An exposed β-strand poses an awkward chemical problem. Its backbone offers hydrogen bonds that water already satisfies, so a binder has to supply something more. On this target, a DUF5619 domain-containing protein from a Deltaproteobacteria bacterium, the strand mixes greasy and charged side chains and lies beside a helix.

The target sequence: MKITVEVRIPDKDISFDEARALAESVASVYSDDPMLLAWYDRQNDRFFPQVTCCDCGDGRPTWEIYADSRGASVKVVDNDGDYVFLFI

The starting design, a 66-residue minibinder: NLRRYSVTELKEPAIKMLPAILRALEGYKPKSVEILVKEEYPEQFKDYPDIIIQIDVEVEEEEENN

Predicted structure:
Amino acid sequence: MKITVEVRIPDKDISFDEARALAESVASVYSDDPMLLAWYDRQNDRFFPQVTCCDCGDGRPTWEIYADSRGASVKVVDNDGDYVFLFI
Amino acid sequence: NLRRYSVTELKEPAIKMLPAILRALEGYKPKSVEILVKEEYPEQFKDYPDIIIQIDVEVEEEEENN
């Protein structure tokens, strides 16, 4: 089971560090020590981990496929995907 | 004693998240927060749904205080 939390603050230009802090706060509800598995920063077109191999055909980004394969349980999406964070 | 928050639908996961979300958002001084919880059953036959919590935040503009 994965919980997806979509947070929209359209009137605010959130930095990556602010978005990460918010995402960690949200993930802490379900995990005492959430571990960040993957992230995507659309604002700067960057993502982690830098995995180039993809599971072609399911339509998910490589960073999400990676996190899901590692057991990601919380996904936090900021401002319609400007930032995405995946935790276990 | 609280900022005005709108809650359309809540489920237990969203209720557990609300205090942490509100604390994380206090720096943005939210004017309203709307939370919608959805259950999605993917096409496969899982025993449990995916849970989606949508949080829409309207923030105060701090350019004028009289």
């Amino acid at each position: 089971m994965k919980i997806t939390v979509e947070v929209r603050i359209p009137d605010k230009d959130i930095s990556f560090d602010e978005a990460r802090a918010l995402a960690e706060s949200v993930a802490s509800v379900y995990s005492d020590d959430p571990m960040l598995l993957a992230w995507y920063d659309r604002q700067n077109d960057r993502f982690f981990p830098q995995v180039t191999c993809c599971d072609c055909g399911d339509g998910r980004p490589t960073w999400e496929i990676y996190a899901d394969s590692r057991g990601a349980s919380v996904k936090v999406v900021d401002n319609d995907g400007d930032y995405v964070f995946l935790f276990i | 004693n609280l900022r005005r928050y709108s809650v359309t639908e809540l489920k237990e996961p969203a209720i557990k998240m609300l205090p942490a979300i509100l604390r994380a958002l206090e720096g943005y001084k939210p004017k309203s927060v709307e939370i919608l919880v959805k259950e999605e059953y993917p096409e496969q036959f899982k025993d449990y749904p995916d849970i989606i919590i949508q949080i829409d935040v309207e923030v105060e503009e701090e350019e004028e205080n009289n």

Nothing here has been made or tested, and all structures and binding effects are computed. The starting binder pairs its second strand with the target's Thr4 to Arg8 and rests its helix against the target's helix. Every swap is made in the template, meaning the best binder so far.

## Methionine at 54

The binder's Gln54 touches and hydrogen-bonds to the target's Glu6. What happens on changing glutamine 54 to methionine?

Predicted binding is essentially unchanged, and the template stays. The binder shifts, and its methionine lies against target Arg8. The glutamine's hydrogen bond seems to be replaceable.

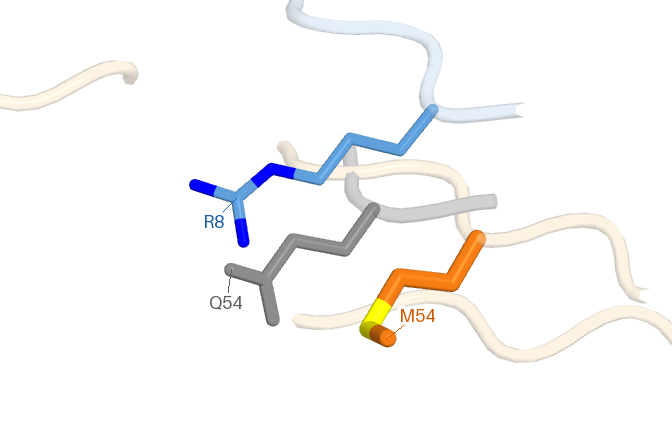
Glutamine 54 to methionine near target Arg8, with the old binder laid onto the new pose, the old side chain gray, the new one orange and the target blue. Here and below, any dashes link polar atoms that lie close in one sampled model; the text follows the consensus of the predictions, so the two can differ.

## Polar residues at 13 and 51

Binder Pro13 touches target Tyr30, while binder Ile51 pairs its backbone with target Thr4. What about proline 13 to aspartate with isoleucine 51 to asparagine?

The modelled interaction gets stronger, and this mutant becomes the template. Asp13 hydrogen-bonds to target Tyr30 and reaches the neighboring Val29, while Asn51 keeps the backbone pairing. A carboxylate suits a tyrosine hydroxyl, though either swap could be responsible.

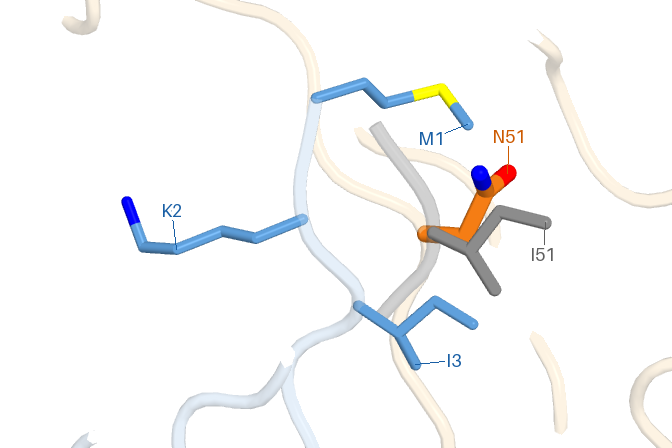
Isoleucine 51 to asparagine, with target Met1, Lys2 and Ile3.

## Positions 2, 53 and 54

In the template, Leu2 has no steady partner, Ile53 pairs with the target strand and touches its Val5, and Gln54 now hydrogen-bonds to target Arg8. How do leucine 2 to serine, isoleucine 53 to valine and glutamine 54 to arginine fare together?

Predicted binding is improved, so all three carry forward. Ser2 grazes target Met1, and Val53 preserves the isoleucine's contacts. Arg54 forms a salt bridge with target Glu6, despite lying near the target's positive Arg8. That bridge may help, but its effect is not isolated.

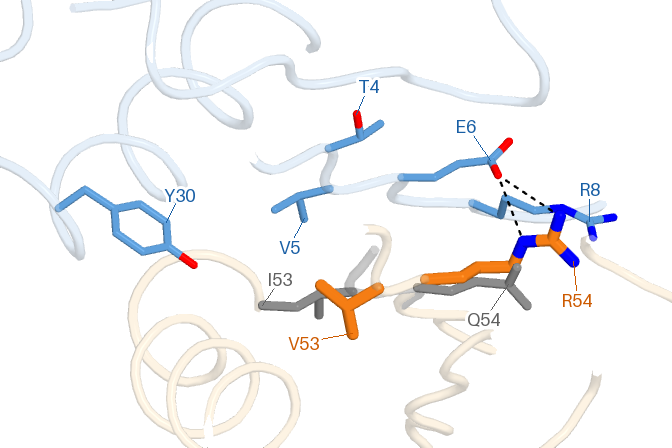
Isoleucine 53 to valine and glutamine 54 to arginine, with target Val5, Glu6 and Arg8.

## Positions 52 and 54

Binder Ile52 rests on target Thr4, and Arg54 holds its new salt bridge. What follows from isoleucine 52 to methionine and arginine 54 to leucine?

The modelled interaction is about as strong as before, and neither swap is kept. Met52 still touches Thr4, and Leu54 lies against target Glu6 and Arg8 without a bridge. Nonpolar contact with these side chains may substitute for charge pairing.

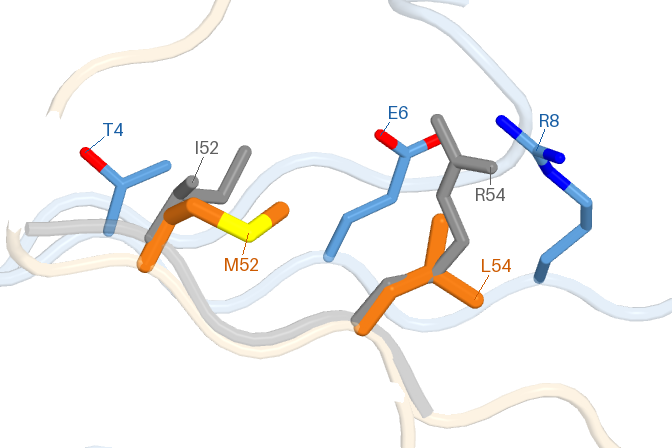
Isoleucine 52 to methionine and arginine 54 to leucine, with target Thr4, Glu6 and Arg8.

## Positions 2 and 54

Binder Ser2 brushes target Met1, while binder Arg54 spans target Glu6 and Arg8. What if we change serine 2 to glutamate and arginine 54 to glutamine?

Predicted binding is sharply reduced. Glu2 stays marginal, and Gln54 trades the salt bridge for a hydrogen bond to Arg8. The bond from binder Asp13 to target Tyr30 also disappears. Since the leucine mutant manages without the bridge, its loss alone is an unlikely explanation.

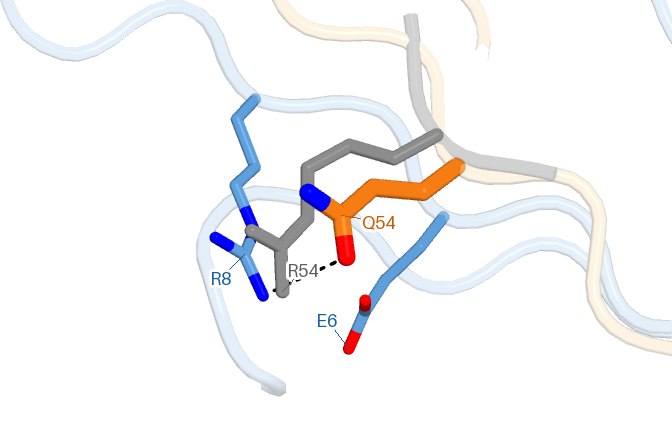
Arginine 54 to glutamine, with target Glu6 and Arg8.

## Lysine at 58

The binder's Glu58 makes no lasting contact with the target. Does changing glutamate 58 to lysine matter?

The modelled interaction gets much weaker, even though Lys58 gains a salt bridge to target Asp11. The contacts do not explain the drop.

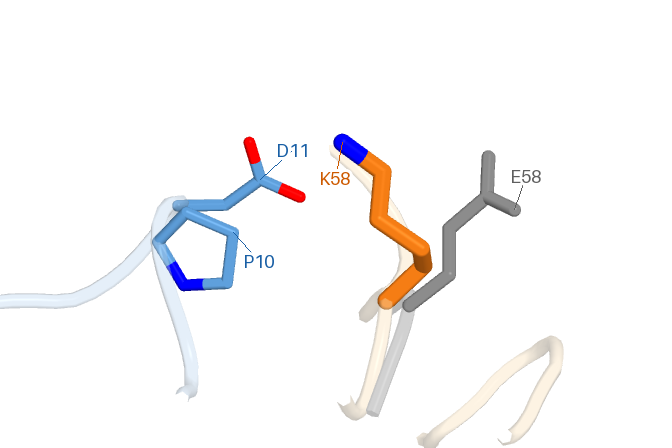
Glutamate 58 to lysine, with target Pro10 and Asp11.

## Phenylalanine at 24

On the binder's helix, Ala24 meets target Leu22. What does alanine 24 to phenylalanine do?

It greatly reduces predicted binding. The ring reaches target Glu18 as well as Leu22, but the binder shifts and its Asn51 loses the backbone bond to target Thr4. The ring is probably too bulky for the existing fit between the helices.

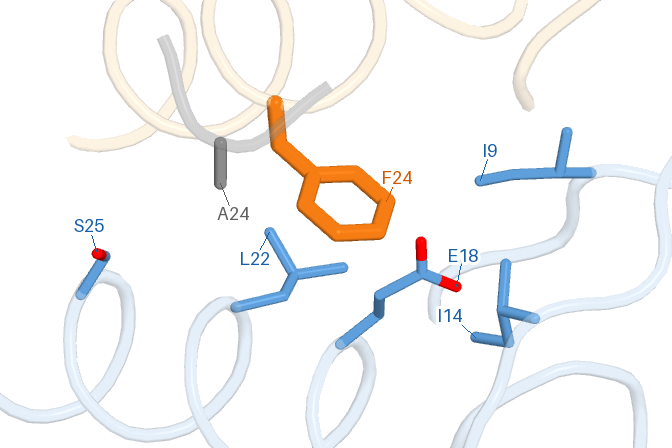
Alanine 24 to phenylalanine, with target residues including Glu18, Leu22 and Ser25.

## Positions 24 and 54

With binder Ala24 on target Leu22 and binder Arg54 bridged to target Glu6, what comes of alanine 24 to threonine plus arginine 54 to glutamine?

Predicted binding is reduced. Thr24 still meets Leu22, but the binder moves, Gln54 has no stable partner, and Asn51 again loses its backbone pairing. This fits a preference for a small residue at 24, although the glutamine may contribute.

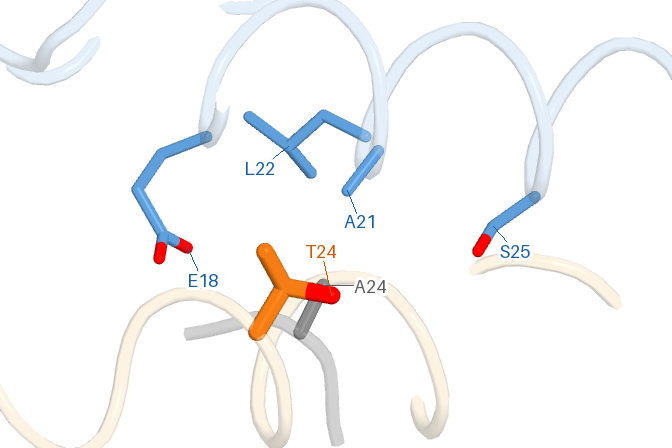
Alanine 24 to threonine, with target Glu18, Ala21, Leu22 and Ser25.

## Isoleucine at 57

Binder Val57 pairs its backbone with target Arg8. What is the effect of valine 57 to isoleucine?

The modelled interaction strengthens, and the swap joins the template. Ile57 keeps the pairing and now touches target Ile9. Its extra carbon probably buries more hydrophobic surface at this end of the strand.

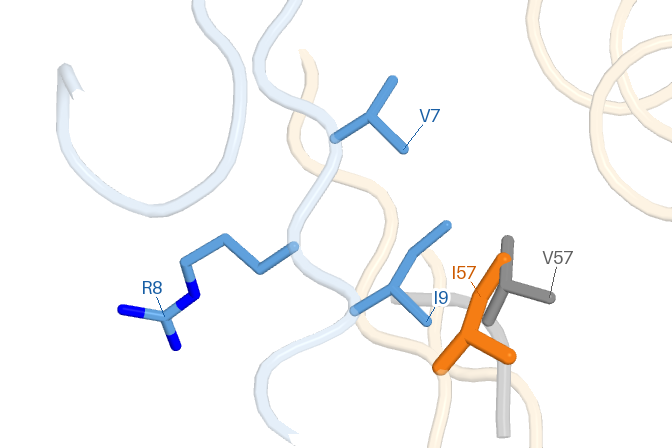
Valine 57 to isoleucine, with target Val7, Arg8 and Ile9.

## Threonine at 53

Binder Val53 bonds to the backbone of target Thr4 and Glu6 and sits against the Val5 between them. How does the similarly shaped swap of valine 53 to threonine fare?

Predicted binding falls steeply. The binder adopts a different pose, with Thr53 making no consistent contact. Threonine replaces a methyl with a hydroxyl, which is probably costly to bury against a valine.

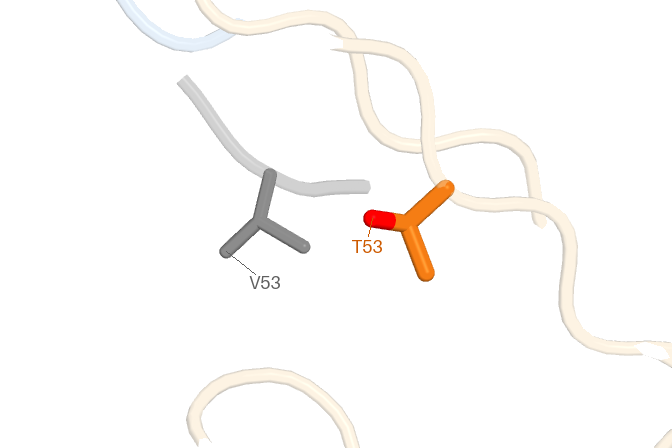
Valine 53 to threonine, with the old binder laid onto the new pose.

## Lysine beside Ile57

In the current template, Glu58 just grazes target Asp11. What does glutamate 58 to lysine do in this setting?

Again the modelled interaction is much weaker. This time Lys58 finds no steady partner, the binder shifts, and its Asp13 and Tyr48 lose hydrogen bonds to target Tyr30 and Glu6, respectively. Why the effect travels so far is unclear.

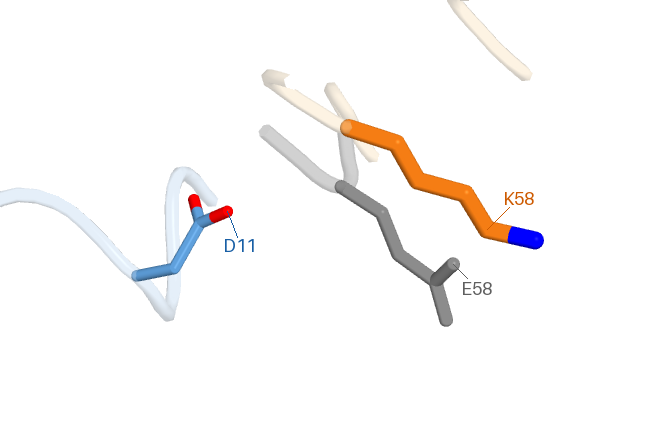
Glutamate 58 to lysine, with target Asp11.

## Asparagine at 58

Starting from the same faint contact with target Asp11, what about a neutral replacement, glutamate 58 to asparagine?

Predicted binding is greatly reduced. Asn58 only skims target Pro10 and Asp11, and binder Asp13 loses its hydrogen bond. Neutral and positive replacements both suffer, suggesting that the glutamate has a role its direct contacts do not reveal.

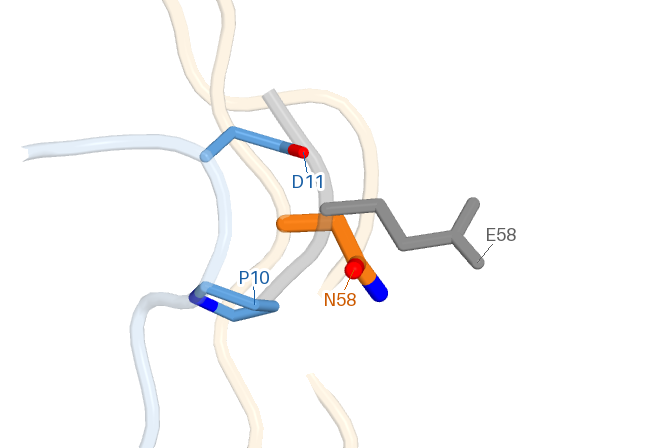
Glutamate 58 to asparagine, with target Pro10 and Asp11.

## Asparagine at 55

Binder Ile55 makes backbone hydrogen bonds with target Glu6 and Arg8. How does the design respond to isoleucine 55 to asparagine?

The modelled interaction weakens drastically. The binder docks differently, leaving Asn55 without a regular partner. Asparagine is polar and favors strands less than isoleucine does, so it may undermine the backbone pairing.

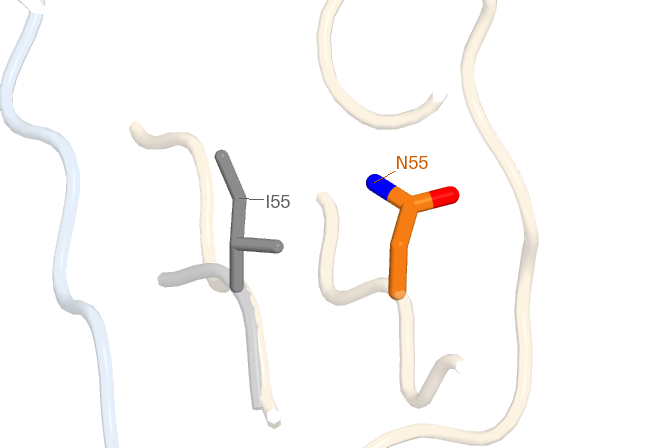
Isoleucine 55 to asparagine, with the old binder laid onto the new pose.

## Positions 55 and 57

Binder Ile55 and Ile57 both pair with the target strand, and Ile57 also touches target Ile9. What results from isoleucine 55 to aspartate with isoleucine 57 to glycine?

A large loss of predicted binding follows. The pose changes, and neither new residue holds on to the target. A charge and a flexible glycine plausibly both disrupt the strand, though their shares cannot be separated.

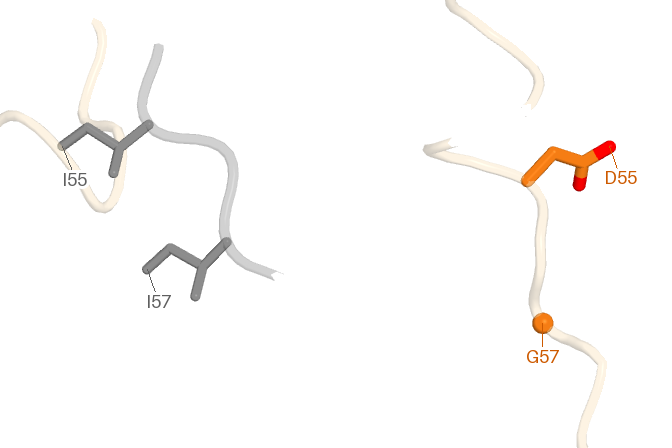
Isoleucine 55 to aspartate and isoleucine 57 to glycine, with the old binder laid onto the new pose.

## Leucine at 31

Lys31, on the binder's first strand, has no persistent target contact. Does lysine 31 to leucine make a difference?

Predicted binding is improved, and the mutant becomes the template. Leu31 does not engage the target either, so the contacts offer no explanation. It may help the binder's own fold.

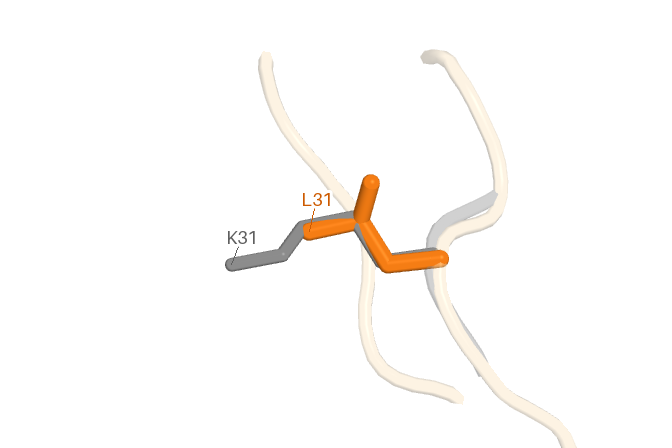
Lysine 31 to leucine in the binder.

## Positions 2, 28 and 54

The binder's Ser2 brushes target Met1, its Tyr28 leans on target Lys12, and its Arg54 bridges to target Glu6. What happens with serine 2 to lysine, tyrosine 28 to lysine and arginine 54 to glutamate?

The modelled interaction gets far weaker, and the binder cannot be placed reliably. Lys28 might repel target Lys12, and Glu54 might repel target Glu6, but no single swap can be blamed.

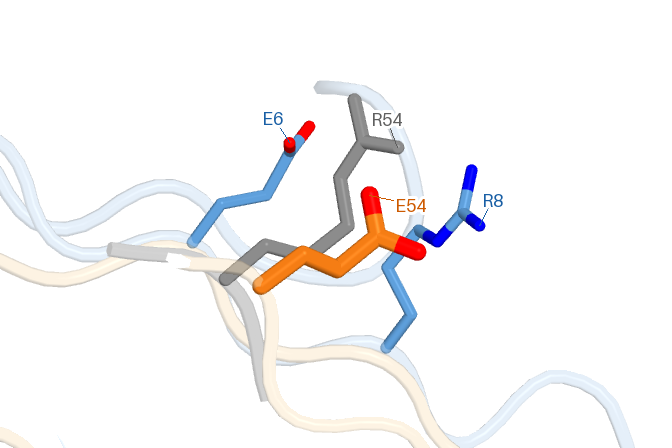
Arginine 54 to glutamate near target Glu6 and Arg8, with the mutant laid onto the template's pose.

## What this target wants

The best design carries proline 13 to aspartate, isoleucine 51 to asparagine, leucine 2 to serine, isoleucine 53 to valine, glutamine 54 to arginine, valine 57 to isoleucine and lysine 31 to leucine. Its interface is confidently modelled, and its predicted binding is much improved over the start.

Its sequence: NSRRYSVTELKEDAIKMLPAILRALEGYKPLSVEILVKEEYPEQFKDYPDNIVRIDIEVEEEEENN

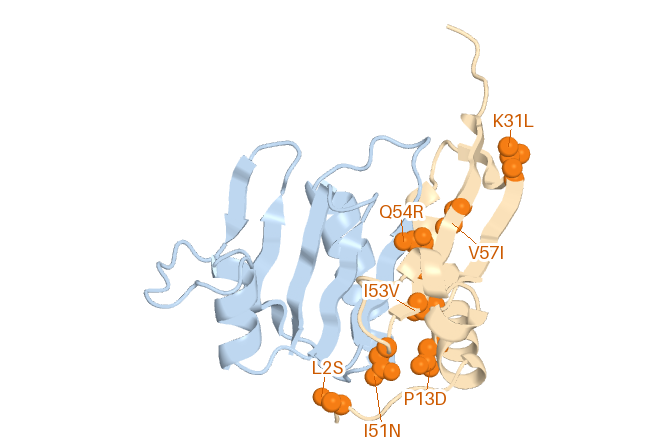
The final complex, with the target pale blue, the binder pale orange and side chains that differ from the start as orange spheres.

The predictions favor a binder strand paired with target Thr4, Glu6 and Arg8 through binder positions 51, 53, 55 and 57. Asparagine serves at 51, while the others suit hydrophobic, β-branched side chains: valine or isoleucine at 53, and isoleucine at 55 and 57. On the strand's other face, binder Arg54 and Asp56 complement target Glu6 and Arg8, although leucine appears tolerable at 54.

Along the binder's helix, the favored arrangement has Asp13 bonding to target Tyr30, Met17 against target Val5, Val26, Val29 and Tyr30, Ile21 on target Leu22, and a small alanine at 24. The models also prefer Glu58 and Leu31 in the binder, for reasons the contacts leave open.

For predicted binding, the things to avoid are bulk at binder position 24, replacing Glu58 with lysine or asparagine, and polar side chains at 53 or 55, even one shaped like the residue it replaces.